Designing a minibinder against a FlgD Ig-like domain

The target was a FlgD Ig-like domain-containing protein from unclassified Elusimicrobiota, possibly a single domain of the full protein. Its binding site spanned several strands and adjoining loops.

Target sequence: MAALAILCAGTLRAEGNPVQYLPGMAASGGLPREIITDLTNYPNPFDSRKPGMEGQTLISYMLAKDAKVSVEVYGLLGHRVRSWEFTAGANGGRQGSNLITWDGTNDAGRKVSKGGYLAQIVIETPETTVTAVRKIGVIH

Starting binder, 79 residues: SEEEEEKLLGVAKYAIKDMEKEEVQKVLPKMSDDFREKYEKVKEQLEELKKGGASLEEVKEVVQSAMKVIDKVIDELNQ

The binder's first helix lay against target Tyr42 and Met53, while its fourth crossed the strands, reaching target Asp38, Leu99 and Arg134. All structures and outcomes here were computed rather than measured, and real binding may differ. Each candidate was made from, and compared with, the best design so far, called the working design. Substitutions were always in the binder.

The first candidate combined Lys7 to Leu, Ala15 to Leu, Gln64 to His and Lys68 to Leu. On the target, Lys7 had touched Met53, Ala15 had touched Tyr42, Gln64 had hydrogen-bonded to Ser60 and Ser97, and Lys68 had formed a salt bridge with Asp38. It was predicted to bind more tightly and became the working design. Leu7 and Leu15 kept the same partners, His64 bonded to target Ser60 and met Asp38 and Met62, and Leu68 rested on target Asp38 and Thr40. Added nonpolar packing may have outweighed the lost salt bridge, but no single substitution could be credited.

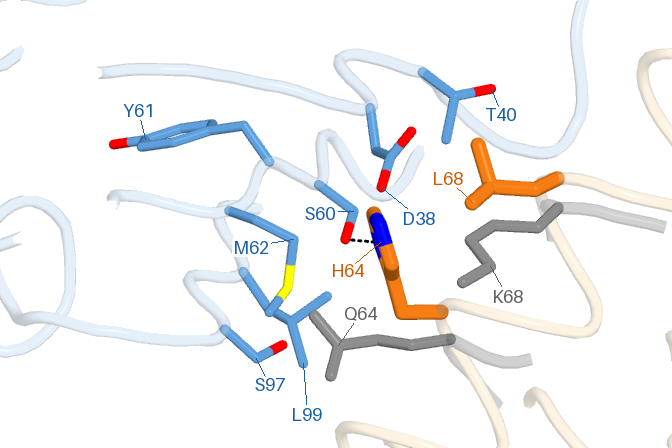
Gln64 to His and Lys68 to Leu near target Asp38, Thr40, Ser60 and Met62, with old side chains gray, new ones orange and target residues blue. Throughout, dashed lines are the polar contacts of just the one model drawn; some don't hold up in repeat predictions, and the text doesn't count them.

Asp71 to Glu lengthened a residue that hydrogen-bonded to target Thr40 and paired with Arg134. This candidate ranked lower and was dropped. Glutamate made both interactions too, so the contacts did not explain the loss; a more flexible side chain may cost more to hold still.

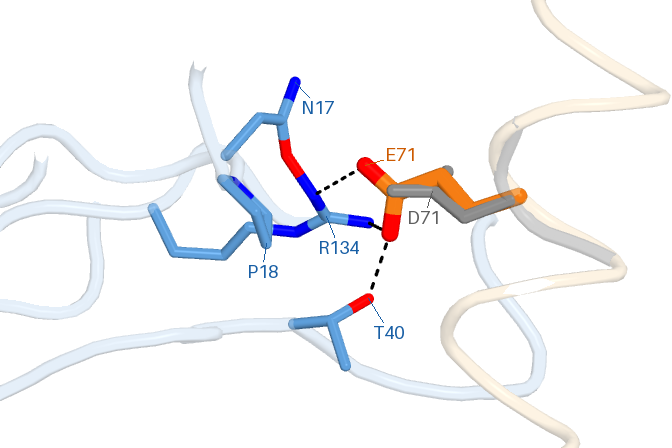
Asp71 to Glu near target Thr40 and Arg134, with the old binder overlaid on the new pose.

Glu4, which had no steady target contact, was changed to Leu. The ranking was about the same, and Glu4 stayed. Leucine found no lasting partner either.

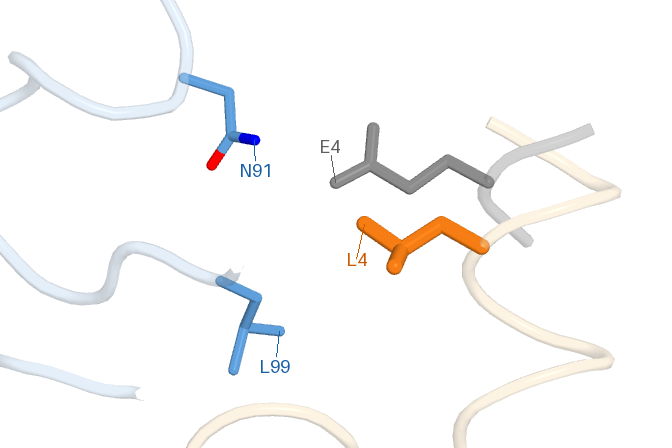
Glu4 to Leu, with target Asn91 and Leu99.

Lys60 to Arg altered a residue lying against target Leu99. Predicted binding tightened, and Arg60 joined the working design. In this model it left Leu99 and sat near the likewise positive target Arg94, so the contacts offered no explanation for the gain.

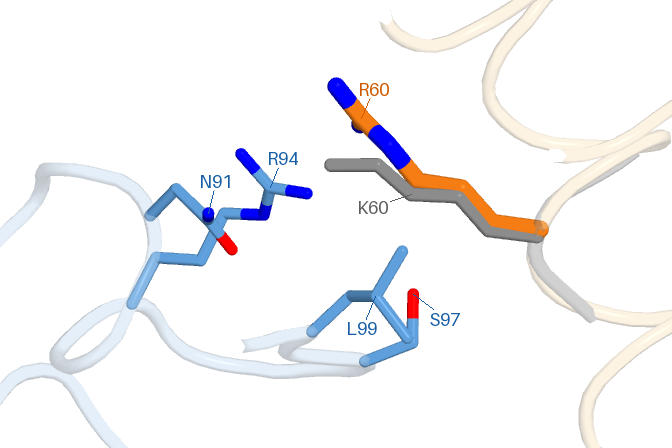
Lys60 to Arg near target Arg94, Ser97 and Leu99.

Met67 to Ser shortened a side chain nestled among target Thr40, Asn41, Tyr42, Leu58 and Ser60. The candidate ranked about level, and Met67 was retained. Serine only grazed target Thr40 and Tyr42, but binder Leu8 reached target Leu58 and His64 bonded to the target's Asp38 backbone, perhaps compensating.

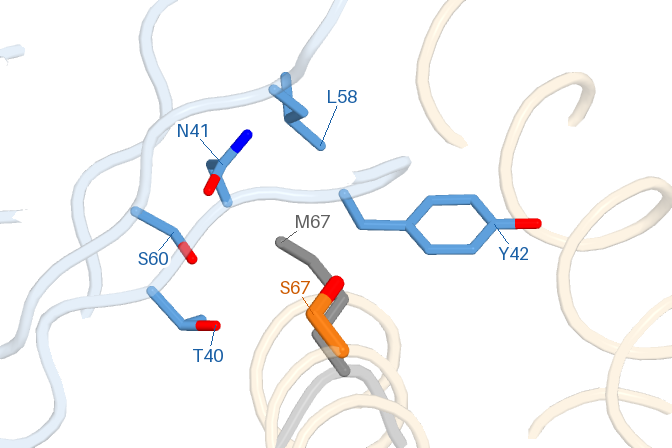
Met67 to Ser, with target Thr40, Tyr42, Leu58 and Ser60.

Arg60 to Gln removed the positive charge beside target Arg94. The result was predicted to bind more weakly, so arginine remained. Glutamine lay against target Leu99, as lysine had. Neither that contact nor relief of apparent repulsion seemed enough to match arginine.

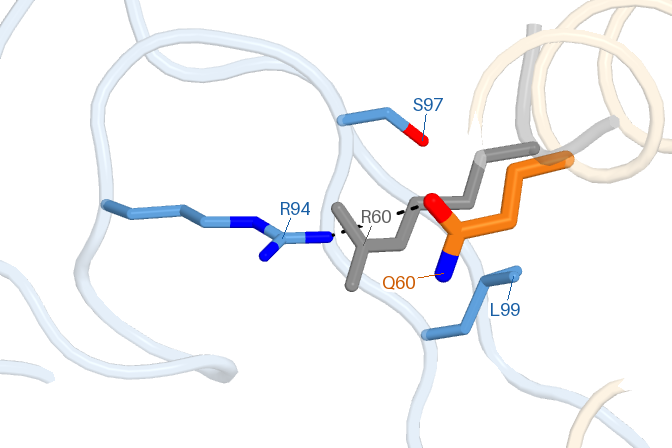
Arg60 to Gln near target Arg94 and Leu99.

Lys26 to Glu reversed a charge in the second helix, where lysine made no steady target contact. The ranking hardly moved, and the substitution was not kept. Glutamate also stayed clear of the target, probably explaining the indifference.

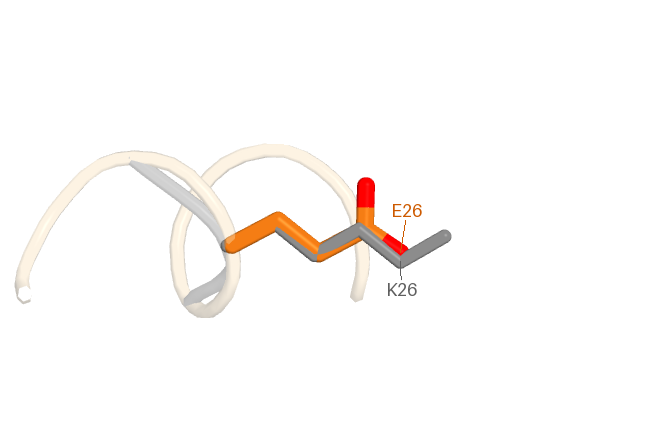
Lys26 to Glu, with the old binder overlaid on the new pose and no target residue close enough to draw.

Leu15 to Ile came with His64 to Phe. Leu15 had touched target Tyr42, while His64 had bonded to target Ser60 and contacted Asp38, Tyr61 and Met62. The pair ranked lower and was discarded. Ile15 still met Tyr42, and Phe64 kept histidine's neighbours and added target Ser97, but could not hydrogen-bond. That loss, or isoleucine's branching near the helix backbone, may have been responsible.

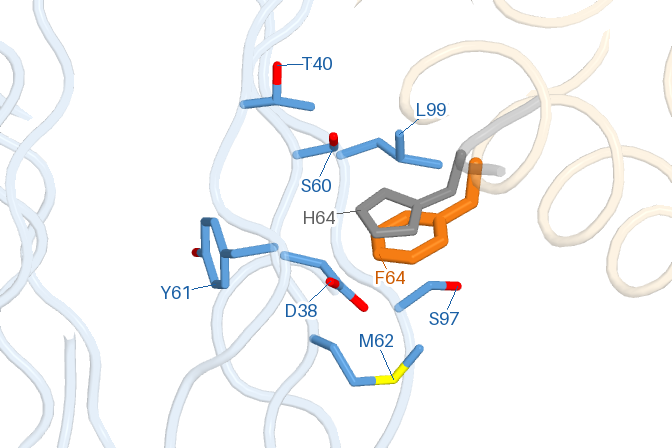
His64 to Phe among target Asp38, Ser60, Tyr61, Met62 and Ser97.

Another candidate paired Val11 to Phe with Asp71 to Glu. Val11 had sat against target Tyr42, Met53 and Leu58, and Asp71 had paired with target Arg134. Predicted binding weakened, and neither was adopted. Phe11 kept Met53 and Leu58 but lost Tyr42, and binder Tyr14 lost its backbone hydrogen bond with that residue. Glu71 held the salt bridge and bonded to target Thr40, but had already ranked lower alone, so phenylalanine could not be blamed.

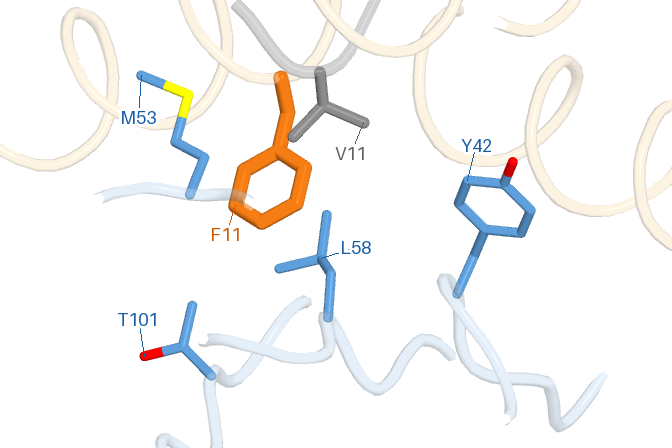
Val11 to Phe, with target Tyr42, Met53 and Leu58.

Val11, on that same patch, was next changed to Tyr. This ranked higher and became the working design. Tyrosine kept target Tyr42, Met53 and Leu58 as partners, and its ring probably covered their nonpolar surfaces more fully than valine could.

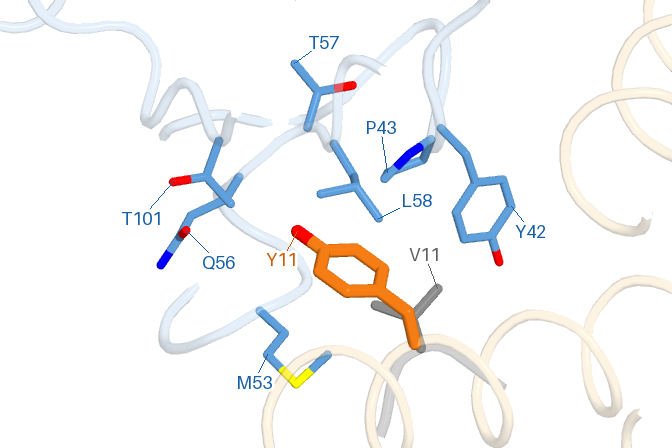
Val11 to Tyr, with target Tyr42, Met53 and Leu58.

Tyr14 to Met replaced a residue that touched target Tyr42, Met53 and Glu54 and shared a backbone hydrogen bond with Tyr42. The candidate was predicted to bind more tightly, and Met14 was carried forward. It preserved those interactions and added target Pro43, suggesting that a long, flexible side chain followed the loops better than a rigid ring.

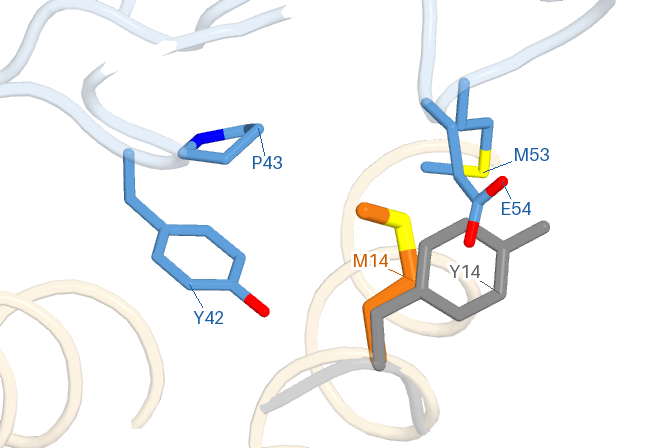
Tyr14 to Met, with target Tyr42, Pro43, Met53 and Glu54.

Met14 to Ser then shortened the side chain spanning those target residues. The ranking fell, and methionine stayed. Serine gained a hydrogen bond to target Tyr42 but lost Pro43, Met53 and Glu54, so packing apparently mattered more than the new bond.

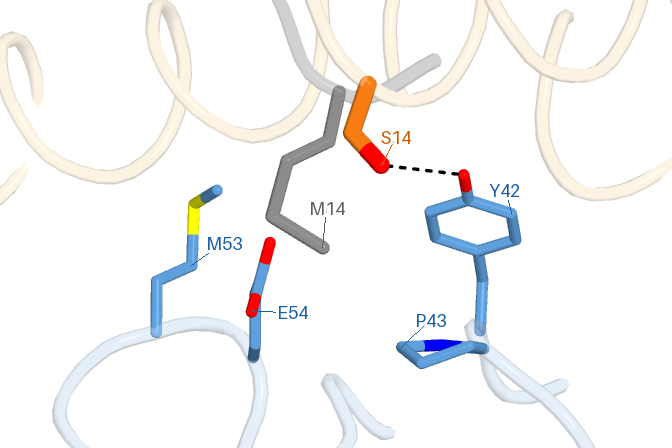
Met14 to Ser, with target Tyr42, Pro43, Met53 and Glu54.

Gly10 to Asp, Asp18 to Ser, Arg60 to Met and Asp71 to Arg were tried together. On the target, Gly10 had brushed Met53, Asp18 had bonded to Tyr42, Arg60 had touched Arg94, Ser97 and Leu99, and Asp71 had paired with Arg134. This candidate ranked far lower and was dropped. Asp10 and Ser18 kept their partners, while Met60 retained only Leu99. Arg71 bonded to the target's Leu39 backbone but put like charge beside Arg134. Turning attraction into repulsion was a plausible cause, though it was not isolated.

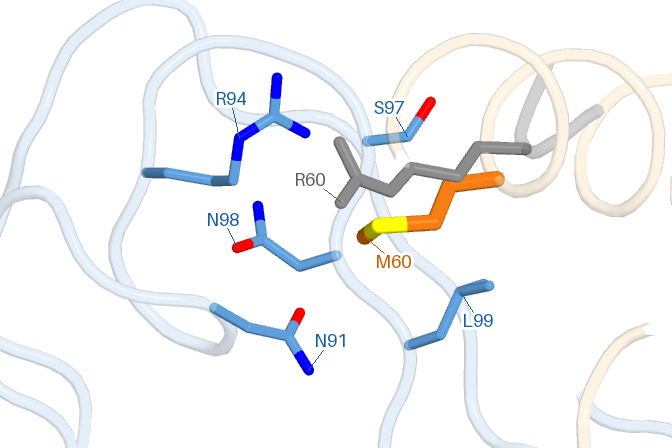
Arg60 to Met near target Arg94, Ser97 and Leu99.

Tyr11 to Asp changed the residue covering target Tyr42, Met53 and Leu58. Predicted binding was far weaker, and Tyr11 remained. The complex could no longer be modelled with confidence. A short, charged side chain would probably shed water at high cost on this nonpolar patch.

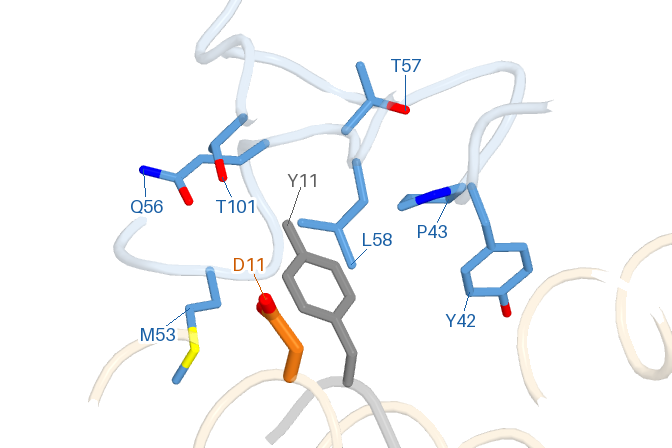
Tyr11 to Asp, with target Tyr42, Met53 and Leu58.

Leu15 to Phe enlarged another residue resting on target Tyr42. It ranked far below the working design and was not kept. Phenylalanine still touched Tyr42, but binder Tyr11 lost contact with it and Met14 lost the backbone hydrogen bond. The ring likely crowded its neighbours out of position.

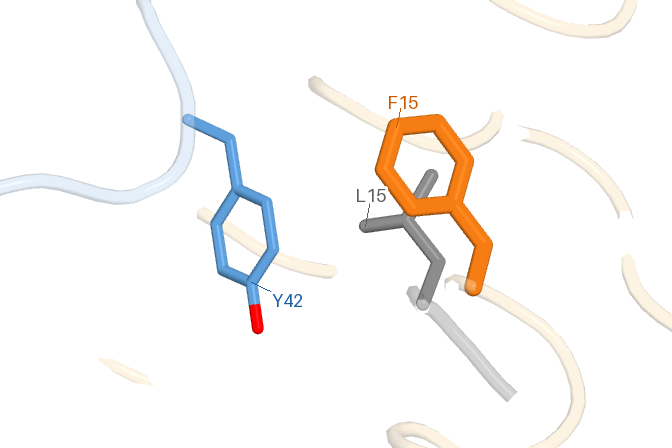
Leu15 to Phe beside target Tyr42.

Ala66 to Gly was combined with Met67 to Ser. Ala66 had no steady target contact, whereas Met67 lay among target Thr40, Asn41, Tyr42, Leu58 and Ser60. The pair ranked higher, and both entered the working design. Gly66 stayed out of contact and Ser67 only skimmed the surface. Binder Leu8 gained target Leu58, Val63 gained target Leu99, and His64 traded its bond to target Ser60 for the Asp38 backbone. Less bulk may have let the helices settle differently. Ser67 alone had been neutral, but in an earlier design, so the credit could not be assigned to glycine.

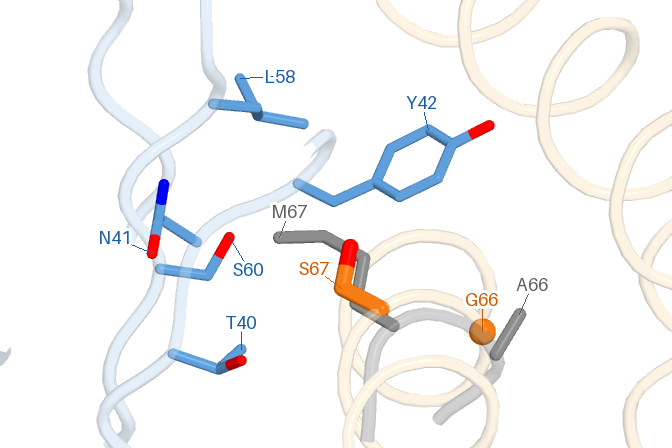
Met67 to Ser and Ala66 to Gly, with target Thr40, Tyr42, Leu58 and Ser60.

Leu8 to Ala accompanied Tyr11 to Phe. Leu8 had touched target Leu58 and Leu99, and Tyr11 had covered target Tyr42, Met53 and Leu58. Predicted binding was about unchanged, and neither was adopted. Ala8 scarcely reached Leu99, while Phe11 kept tyrosine's partners and added target Gln56 and Thr101. A loss and a gain may have cancelled.

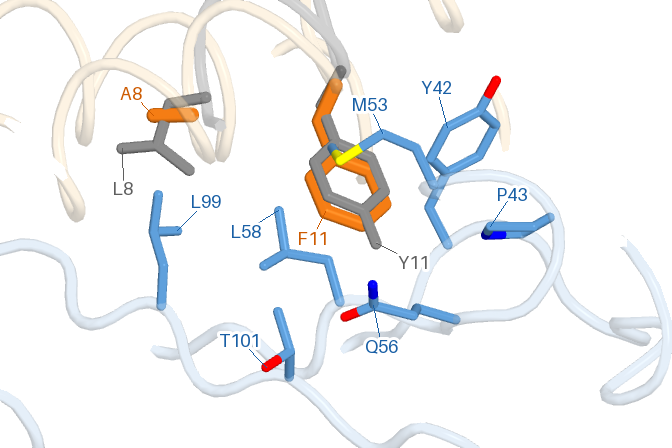
Tyr11 to Phe and Leu8 to Ala, with target Tyr42, Met53, Leu58, Leu99 and Thr101.

Ile70, which leaned on target Tyr42, was changed to Tyr. The candidate ranked about equally, and isoleucine stayed. The larger ring touched only the same residue and apparently added nothing useful.

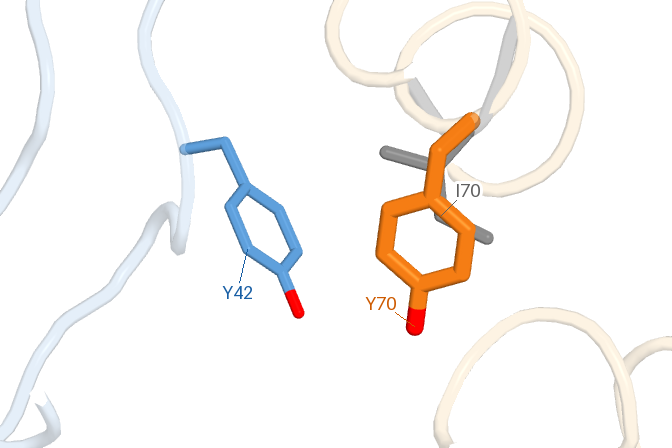
Ile70 to Tyr beside target Tyr42.

The best design overall was the one that introduced Gly66 and Ser67, also carrying Leu7, Tyr11, Met14, Leu15, Arg60, His64 and Leu68. It ranked far higher than the start, with a confidently predicted interface.

Final binder: SEEEEELLLGYAKMLIKDMEKEEVQKVLPKMSDDFREKYEKVKEQLEELKKGGASLEEVREVVHSGSLVIDKVIDELNQ

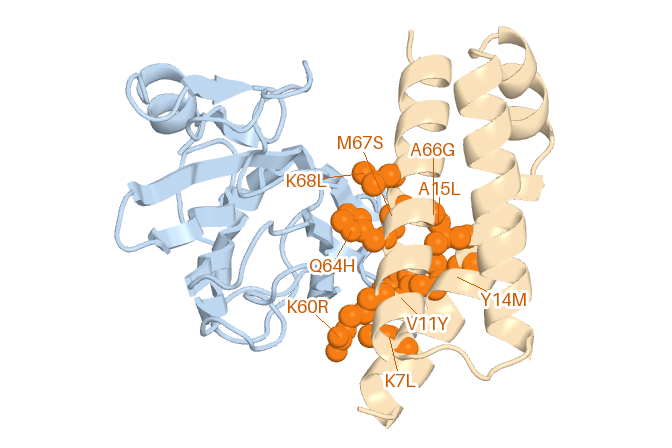
The final complex, with the target pale blue, the binder pale orange and side chains differing from the start as orange spheres.

The predictions favored a largely nonpolar first helix against target Tyr42, Met53 and Leu58: an aromatic ring at binder position 11, flexible methionine at 14 and leucine at 15. Leu7, Leu8 and Ile70 extended the packing, and Asp18 hydrogen-bonded to target Tyr42. On the fourth helix, they favored arginine at 60, for unclear reasons, and aspartate at 71 opposite target Arg134. Hydrogen-bonding His64 and nonpolar Leu68 suited the region around target Asp38, though neither was tested alone, and small residues at 66 and 67 were favored as a pair. The predictions argued against aspartate at 11, serine at 14, phenylalanine at 15, glutamine at 60, and glutamate or, less certainly, a positive charge at 71.